The target was a viral lysozyme.

Target sequence: MYTQLKERIKQHEGFRRSIYSDSLGFATIGYGHLVLPTDNFVEGVEYTKEELDAVFDNDFQIALTSAQELLEEIEVPETVLGVIVEMCFQLGKPRVMKFKKMWAAIEQQDWNTAANEMIDSAWHKQTTSRCEELAETMRSA

Starting minibinder sequence: MKETIKELMSVLAEFGMNQFDIYYIIQEVRGVDAEEVLEFAKSLDEDEDADEVFDEIEDFIEEEKKQ

Co-folded model of the target and the binder:
Amino acid sequence: MYTQLKERIKQHEGFRRSIYSDSLGFATIGYGHLVLPTDNFVEGVEYTKEELDAVFDNDFQIALTSAQELLEEIEVPETVLGVIVEMCFQLGKPRVMKFKKMWAAIEQQDWNTAANEMIDSAWHKQTTSRCEELAETMRSA
Amino acid sequence: MKETIKELMSVLAEFGMNQFDIYYIIQEVRGVDAEEVLEFAKSLDEDEDADEVFDEIEDFIEEEKKQ
Repeated sequence: MYTQLKERIKQHEGFRRSIYSDSLGFATIGYGHLVLPTDNFVEGVEYTKEELDAVFDNDFQIALTSAQELLEEIEVPETVLGVIVEMCFQLGKPRVMKFKKMWAAIEQQDWNTAANEMIDSAWHKQTTSRCEELAETMRSA
Repeated sequence: MKETIKELMSVLAEFGMNQFDIYYIIQEVRGVDAEEVLEFAKSLDEDEDADEVFDEIEDFIEEEKKQ
């Protein structure tokens, strides 16, 4: 389920088998997974792809649940759900929730305006290409 | 500083907060005094759910930014 969306996210996040520092200096492993004290990952150890795929699947489920919560009572095409899931994976639910003008457009089923509001963001400046790909998917819904 | 953030992450994880919400908080903490955020988080009722904890800590951080 969601195979193509998962592969798209994995491509953008990259894959590392041992703990590394992300661009902000936080310990990260696998497909962009923030290392939590409760994870029991150890610095300098290489973990299997199977182990880290399982971590990704759990993170994906959290992002999916977050997207569904944000879209509660809003009817959207499956492609829009996918856009919101990927945004939740990349940015987290709290940041996606703050896109007030995007959400207003989504509630009006105005996909073109929603895409324009995605572009009009700090997110666009930070990860221009990824944002533009997702905005085009939104626009074409 | 690094130790403070690590301890904060542990406290947040104990409330059941997911890694995305934790990541949001530790990014926002970089703009304020991390020790004050940690002490605030430790003061919260252990029975609060993760969503309530998130909102209270976000509000606390936003108030700290006004200083």

All structures and binding outcomes here were predicted by computation, and none was measured.

## Variant 1

Computationally, the binder carrying Q19E and Y23L bound less well than the parent sequence. Both swaps were in helix 2. Q19 had hydrogen-bonded to target D59, whereas E19 bonded to target H33 and the L34 backbone but put a negative charge near D59, probably a repulsive pairing. L23 kept tyrosine's contact with target F26 but lost L34 and the hydrogen bond to D22.

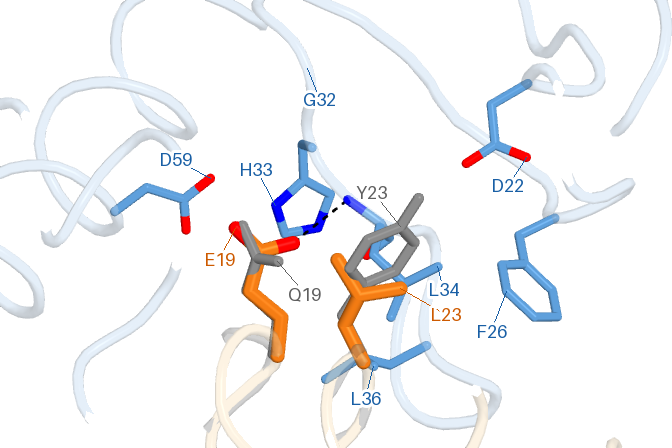
Q19E and Y23L near target D22, F26, H33, L34 and D59, with old side chains gray, new ones orange and target residues blue. Each close-up shows one of several predicted models, with close polar atoms joined by dashes; some don't hold up in repeat predictions, and the text doesn't count them.

## Variant 2

The predicted change in binding for F20M and D21A was a large decrease. In helix 2, F20 had rested against target D59, I62 and F89; methionine lay against Q90 and L91 instead. A21 touched target P94 as aspartate had, so the vacated aromatic site seemed the likelier cause.

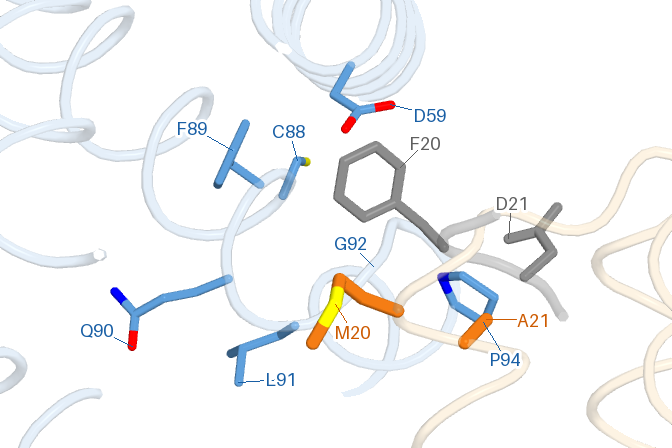
F20M and D21A near target D59, F89, Q90, L91 and P94.

## Variant 3

With M9S and F20M in place, the binder was predicted to fall far short of the parent sequence. The model could not place it reliably, leaving no new contacts to interpret. M9, in helix 1, had covered target L34, L36 and P37, so two hydrophobic anchors had been changed at once.

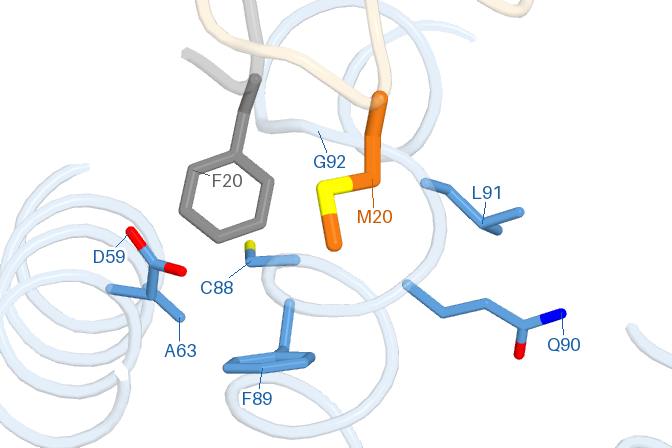
F20M near target D59, F89, Q90 and L91.

## Variant 4

According to the model, Q19V and Y23R likely enhanced binding. V19 gave up the hydrogen bond to target D59 and nestled against H33, L34 and L36, a largely nonpolar patch suited to valine. R23 lost tyrosine's contacts with target D22 and F26, kept L34, and hydrogen-bonded to the backbone of F89 and Q90, as a long side chain rich in donors can. Neither swap was tested alone, and both entered the parent sequence.

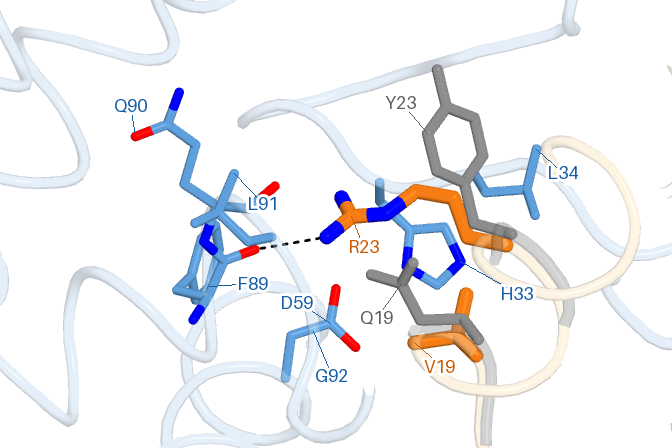
Q19V and Y23R near target H33, L34, F89 and Q90.

## Variant 5

In the computed complex, the binder with E7R and F20H compared unfavorably with the parent sequence. Position 7, in helix 1, made no lasting target contact either way. H20 kept phenylalanine's neighbors and added hydrogen bonds to the backbone of target D59 and F89, while binder Y24 lost target P94. The new bonds may not have repaid the cost of shielding a polar ring from water.

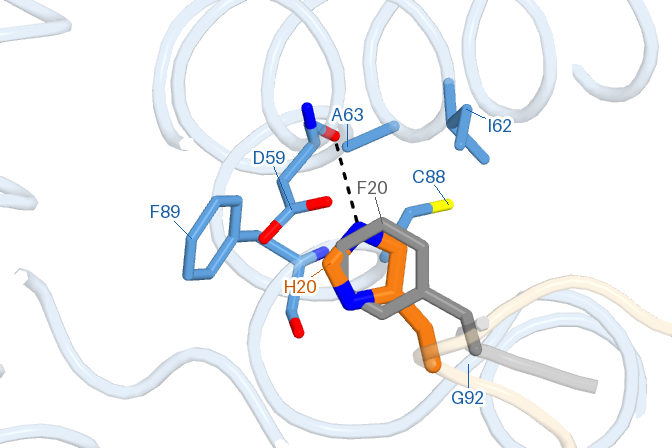
F20H near target D59, I62 and F89.

## Variant 6

For I26L and Q27E, both in helix 2, predicted binding was about unchanged. E27 stayed against target L24 and added a salt bridge to R95. L26 kept target F26 but lost L34, as did binder R23. Gain and loss may have cancelled, and neither swap was kept.

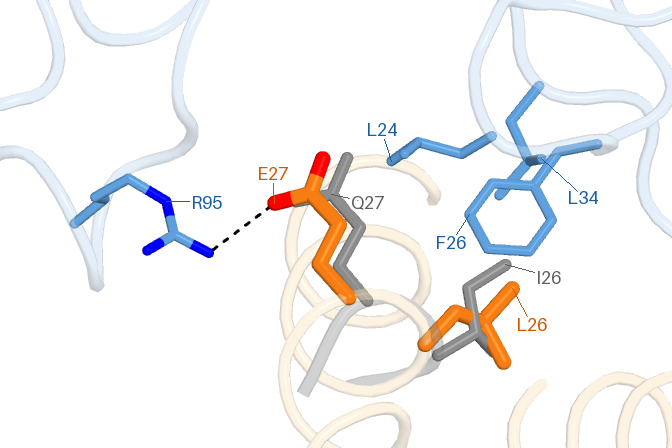
I26L and Q27E near target L24, F26, L34 and R95.

## Variant 7

Once Y24F and F54G were introduced, the binder greatly underperformed the parent sequence in the prediction. F24 touched target P94 and R95 just as tyrosine had. G54 lost phenylalanine's contact with target P94, and glycine may also have destabilized helix 4, making it the more plausible cause.

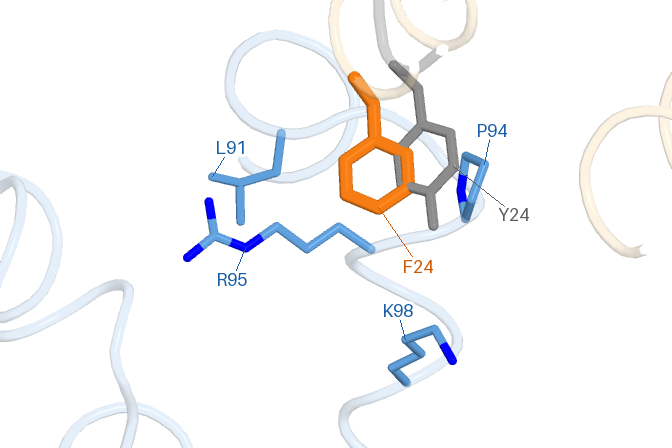
Y24F near target P94 and R95.

## Variant 8

The model indicated that I5F and I22L likely diminished binding sharply. In helix 1, F5 settled against target F26, which isoleucine had only grazed. In helix 2, L22 kept the contact with target L36. Binder R23 and I26 both lost target L34, however, suggesting that the new shapes disturbed the neighboring fit.

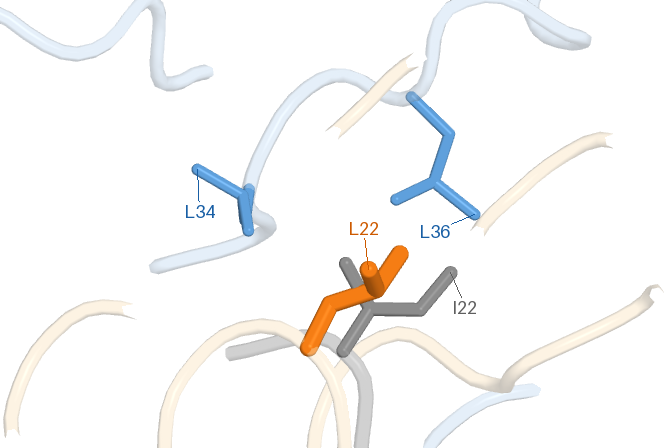
I22L near target L34 and L36.

## Variant 9

Computationally, F20I with R23K bound less favorably than the parent sequence. Of phenylalanine's three target partners, I20 kept only I62. K23 stayed on target L34 but traded arginine's backbone bonds to F89 and Q90 for one to G32. Both swaps thus let go of target F89, which may explain the decline.

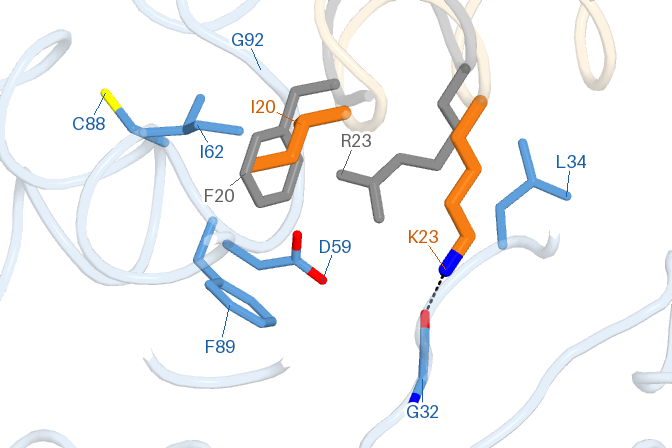
F20I and R23K near target G32, L34, I62 and F89.

## Variant 10

S10L and F20V brought a large drop in predicted binding, and no dependable binding arrangement emerged. S10, in helix 1, had sat against target P37. Leucine may have crowded that spot, or valine may have been too small to span target D59, I62 and F89.

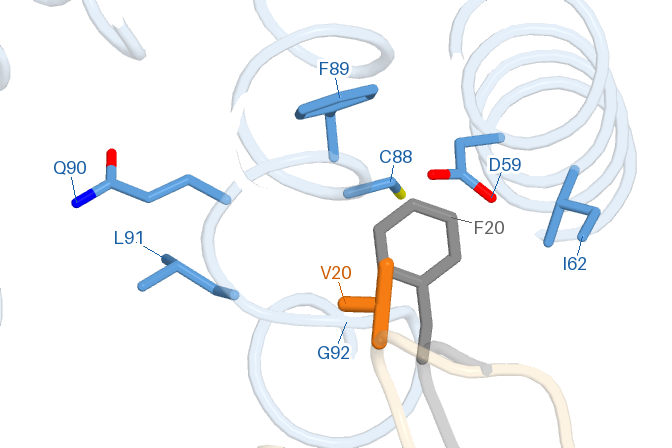
F20V near target D59, I62 and F89.

## Variant 11

With A13L and I26D, the modelled binder did far worse than the parent sequence. In helix 1, alanine had only brushed target T38, whereas L13 reached L36 and P37. D26 kept target F26 but lost L34, as did binder V19. A carboxylate on this hydrophobic surface probably outweighed any gain from leucine.

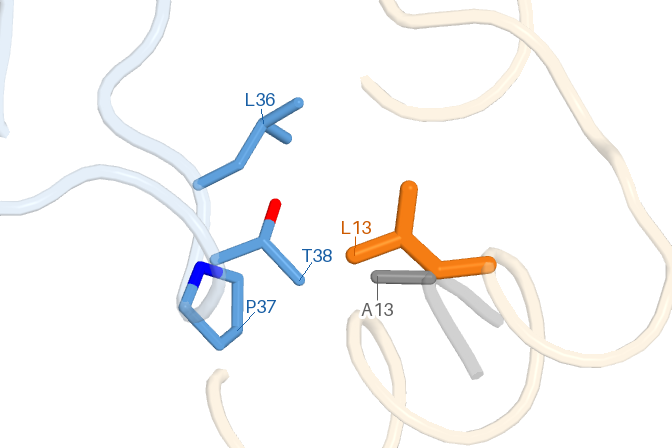
A13L near target L36, P37 and T38.

## Variant 12

From the prediction, K6N and Q27E likely strengthened binding. Position 6, in helix 1, only skimmed target P37 before and after. E27 kept target L24 and formed a salt bridge with R95, and binder E28 paired with R95 too. Charge complementarity was a plausible reason, this time with I26 intact, though K6N could have contributed. Both swaps joined the parent sequence.

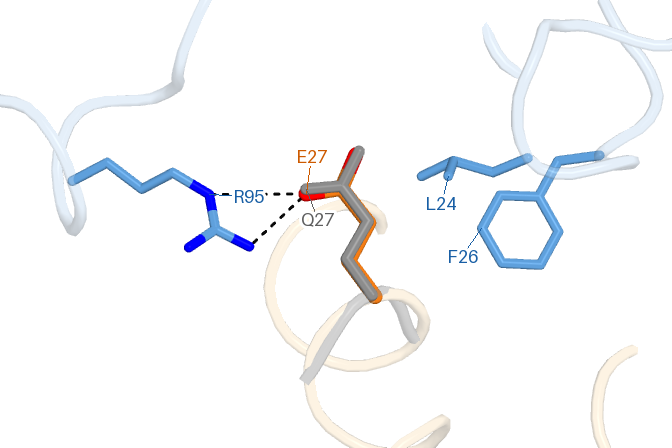
Q27E near target L24, F26 and R95.

## Variant 13

The binder carrying A13T and F20H was computed to bind less well than the parent sequence. T13, like alanine, hardly met target T38. H20 again bonded to the backbone of target D59 and F89, and also touched A63. Binder E27 and E28 both lost their salt bridges to target R95, and binder Y24 lost target P94, perhaps reflecting a shift of helix 2.

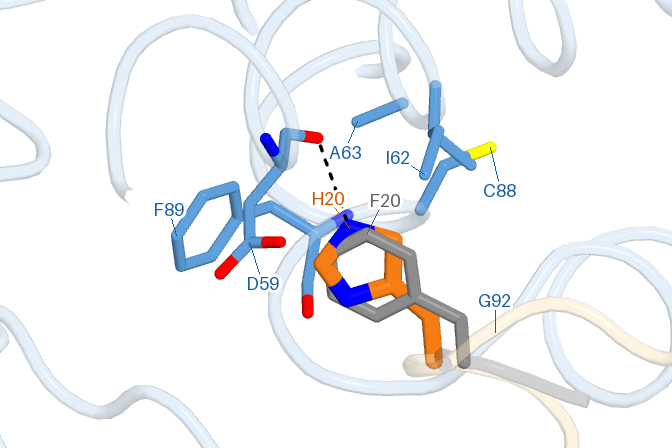
F20H near target D59, I62, A63 and F89.

## Variant 14

The expected effect of M9N and R30Q was a decrease in binding. N9 hydrogen-bonded to the backbone of target V35 and kept P37, but lost methionine's contact with L34. In helix 2, R30 had lain across target L24 and F26, while the shorter glutamine only grazed F26. Both swaps reduced coverage of nonpolar surface, a likely cost.

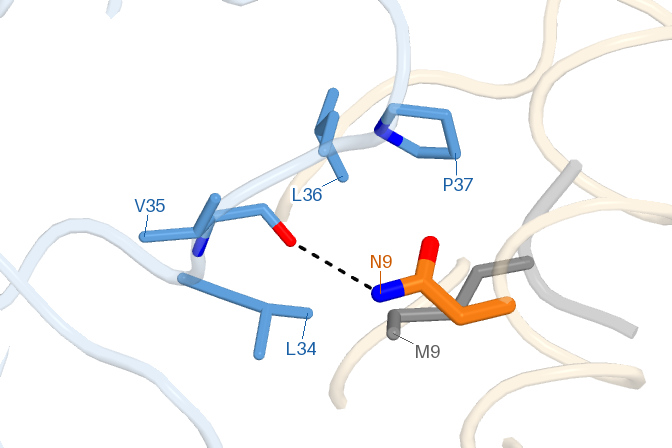
M9N near target L34, V35 and P37.

## Variant 15

With M9N and F20H together, the binder trailed the parent sequence by a wide predicted margin. N9 again bonded to the backbone of target V35 and lost L34, while H20 bonded to the backbone of target D59 and F89. Binder R23 lost target L34 and its bond to F89. Making both anchors polar may have compounded their costs.

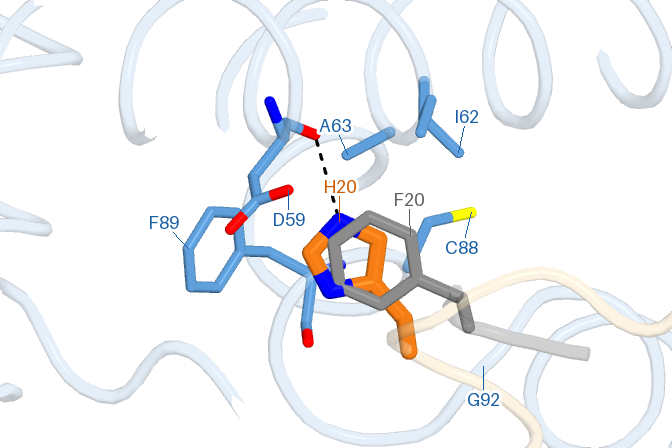
F20H near target D59, I62, A63 and F89.

## Variant 16

By the model's account, S10A and F20H likely weakened binding. A10 sat more closely against target P37 than serine had, and H20 made its usual backbone bonds. Binder R23 gained a salt bridge to target D22 but lost its bonds to F89 and Q90. Histidine had now lowered predicted binding alongside every partner swap, implicating it without isolating it.

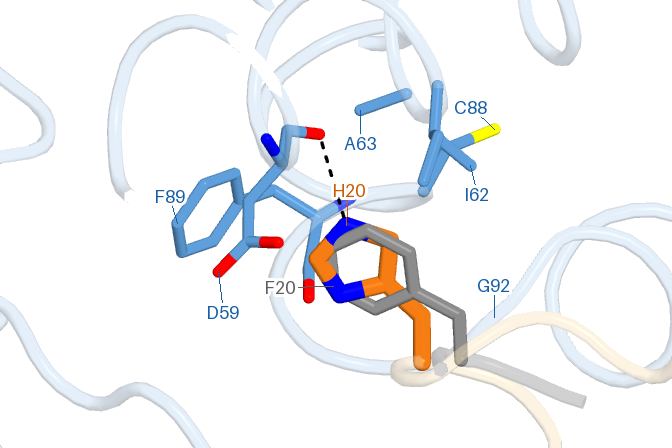
F20H near target D59, I62, A63 and F89.

## Variant 17

Computationally, M9N with F40Y bound less favorably than the parent sequence. Position 40, in helix 3, had no persistent target contact as either residue. N9 bonded to the backbone of target V35 but lost both L34 and P37. Again the hydrogen bond seemed a poor trade for methionine's packing, although an effect of Y40 on the fold remained possible.

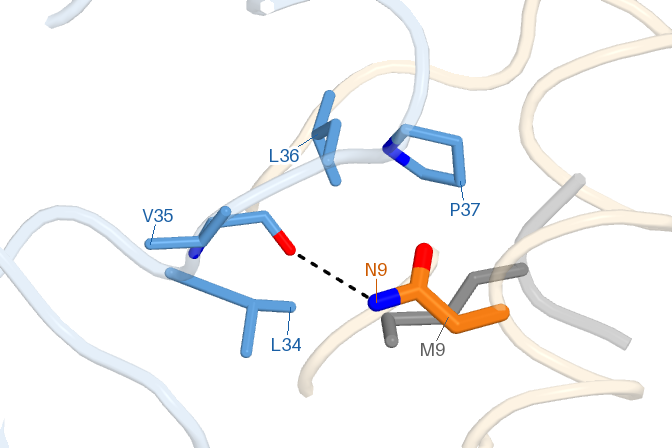
M9N near target L34, V35 and P37.

## Final design

Variant 12 was the best overall, carrying K6N, Q19V, Y23R and Q27E. It was predicted to bind better than the starting design, with a confidently modelled interface.

Final sequence: MKETINELMSVLAEFGMNVFDIRYIIEEVRGVDAEEVLEFAKSLDEDEDADEVFDEIEDFIEEEKKQ

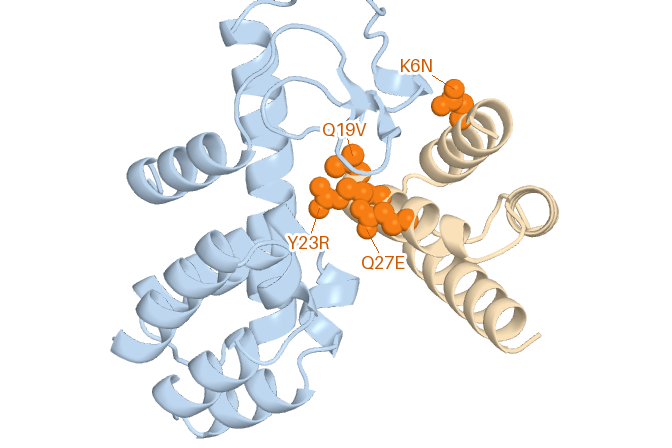
The final complex, with the target pale blue, the binder pale orange and side chains that differ from the start as orange spheres.

## What the target wants

Swaps came in pairs, so preferences at single positions are inferences. The predictions favored an interface carried by binder helix 2 and anchored by phenylalanine at position 20, against target D59, I62 and F89. Every variant replacing it was predicted to bind worse.

The target's nonpolar stretch at L34, L36 and P37 was best matched by binder M9, V19, I22 and I26, with I26 and the long R30 side chain also covering target F26. Arginine at binder position 23 supplied hydrogen bonds to the backbone of target F89 and Q90. Around target P94, the predictions favored keeping the binder's aromatic Y24 and F54, with acidic side chains nearby: binder E27 and E28 for target R95, and binder E58 for target K98.

The predictions argued against negative charge at binder position 19 or 26, glycine at 54, and small or polar replacements for the anchors at 9 and 20, even when these added hydrogen bonds.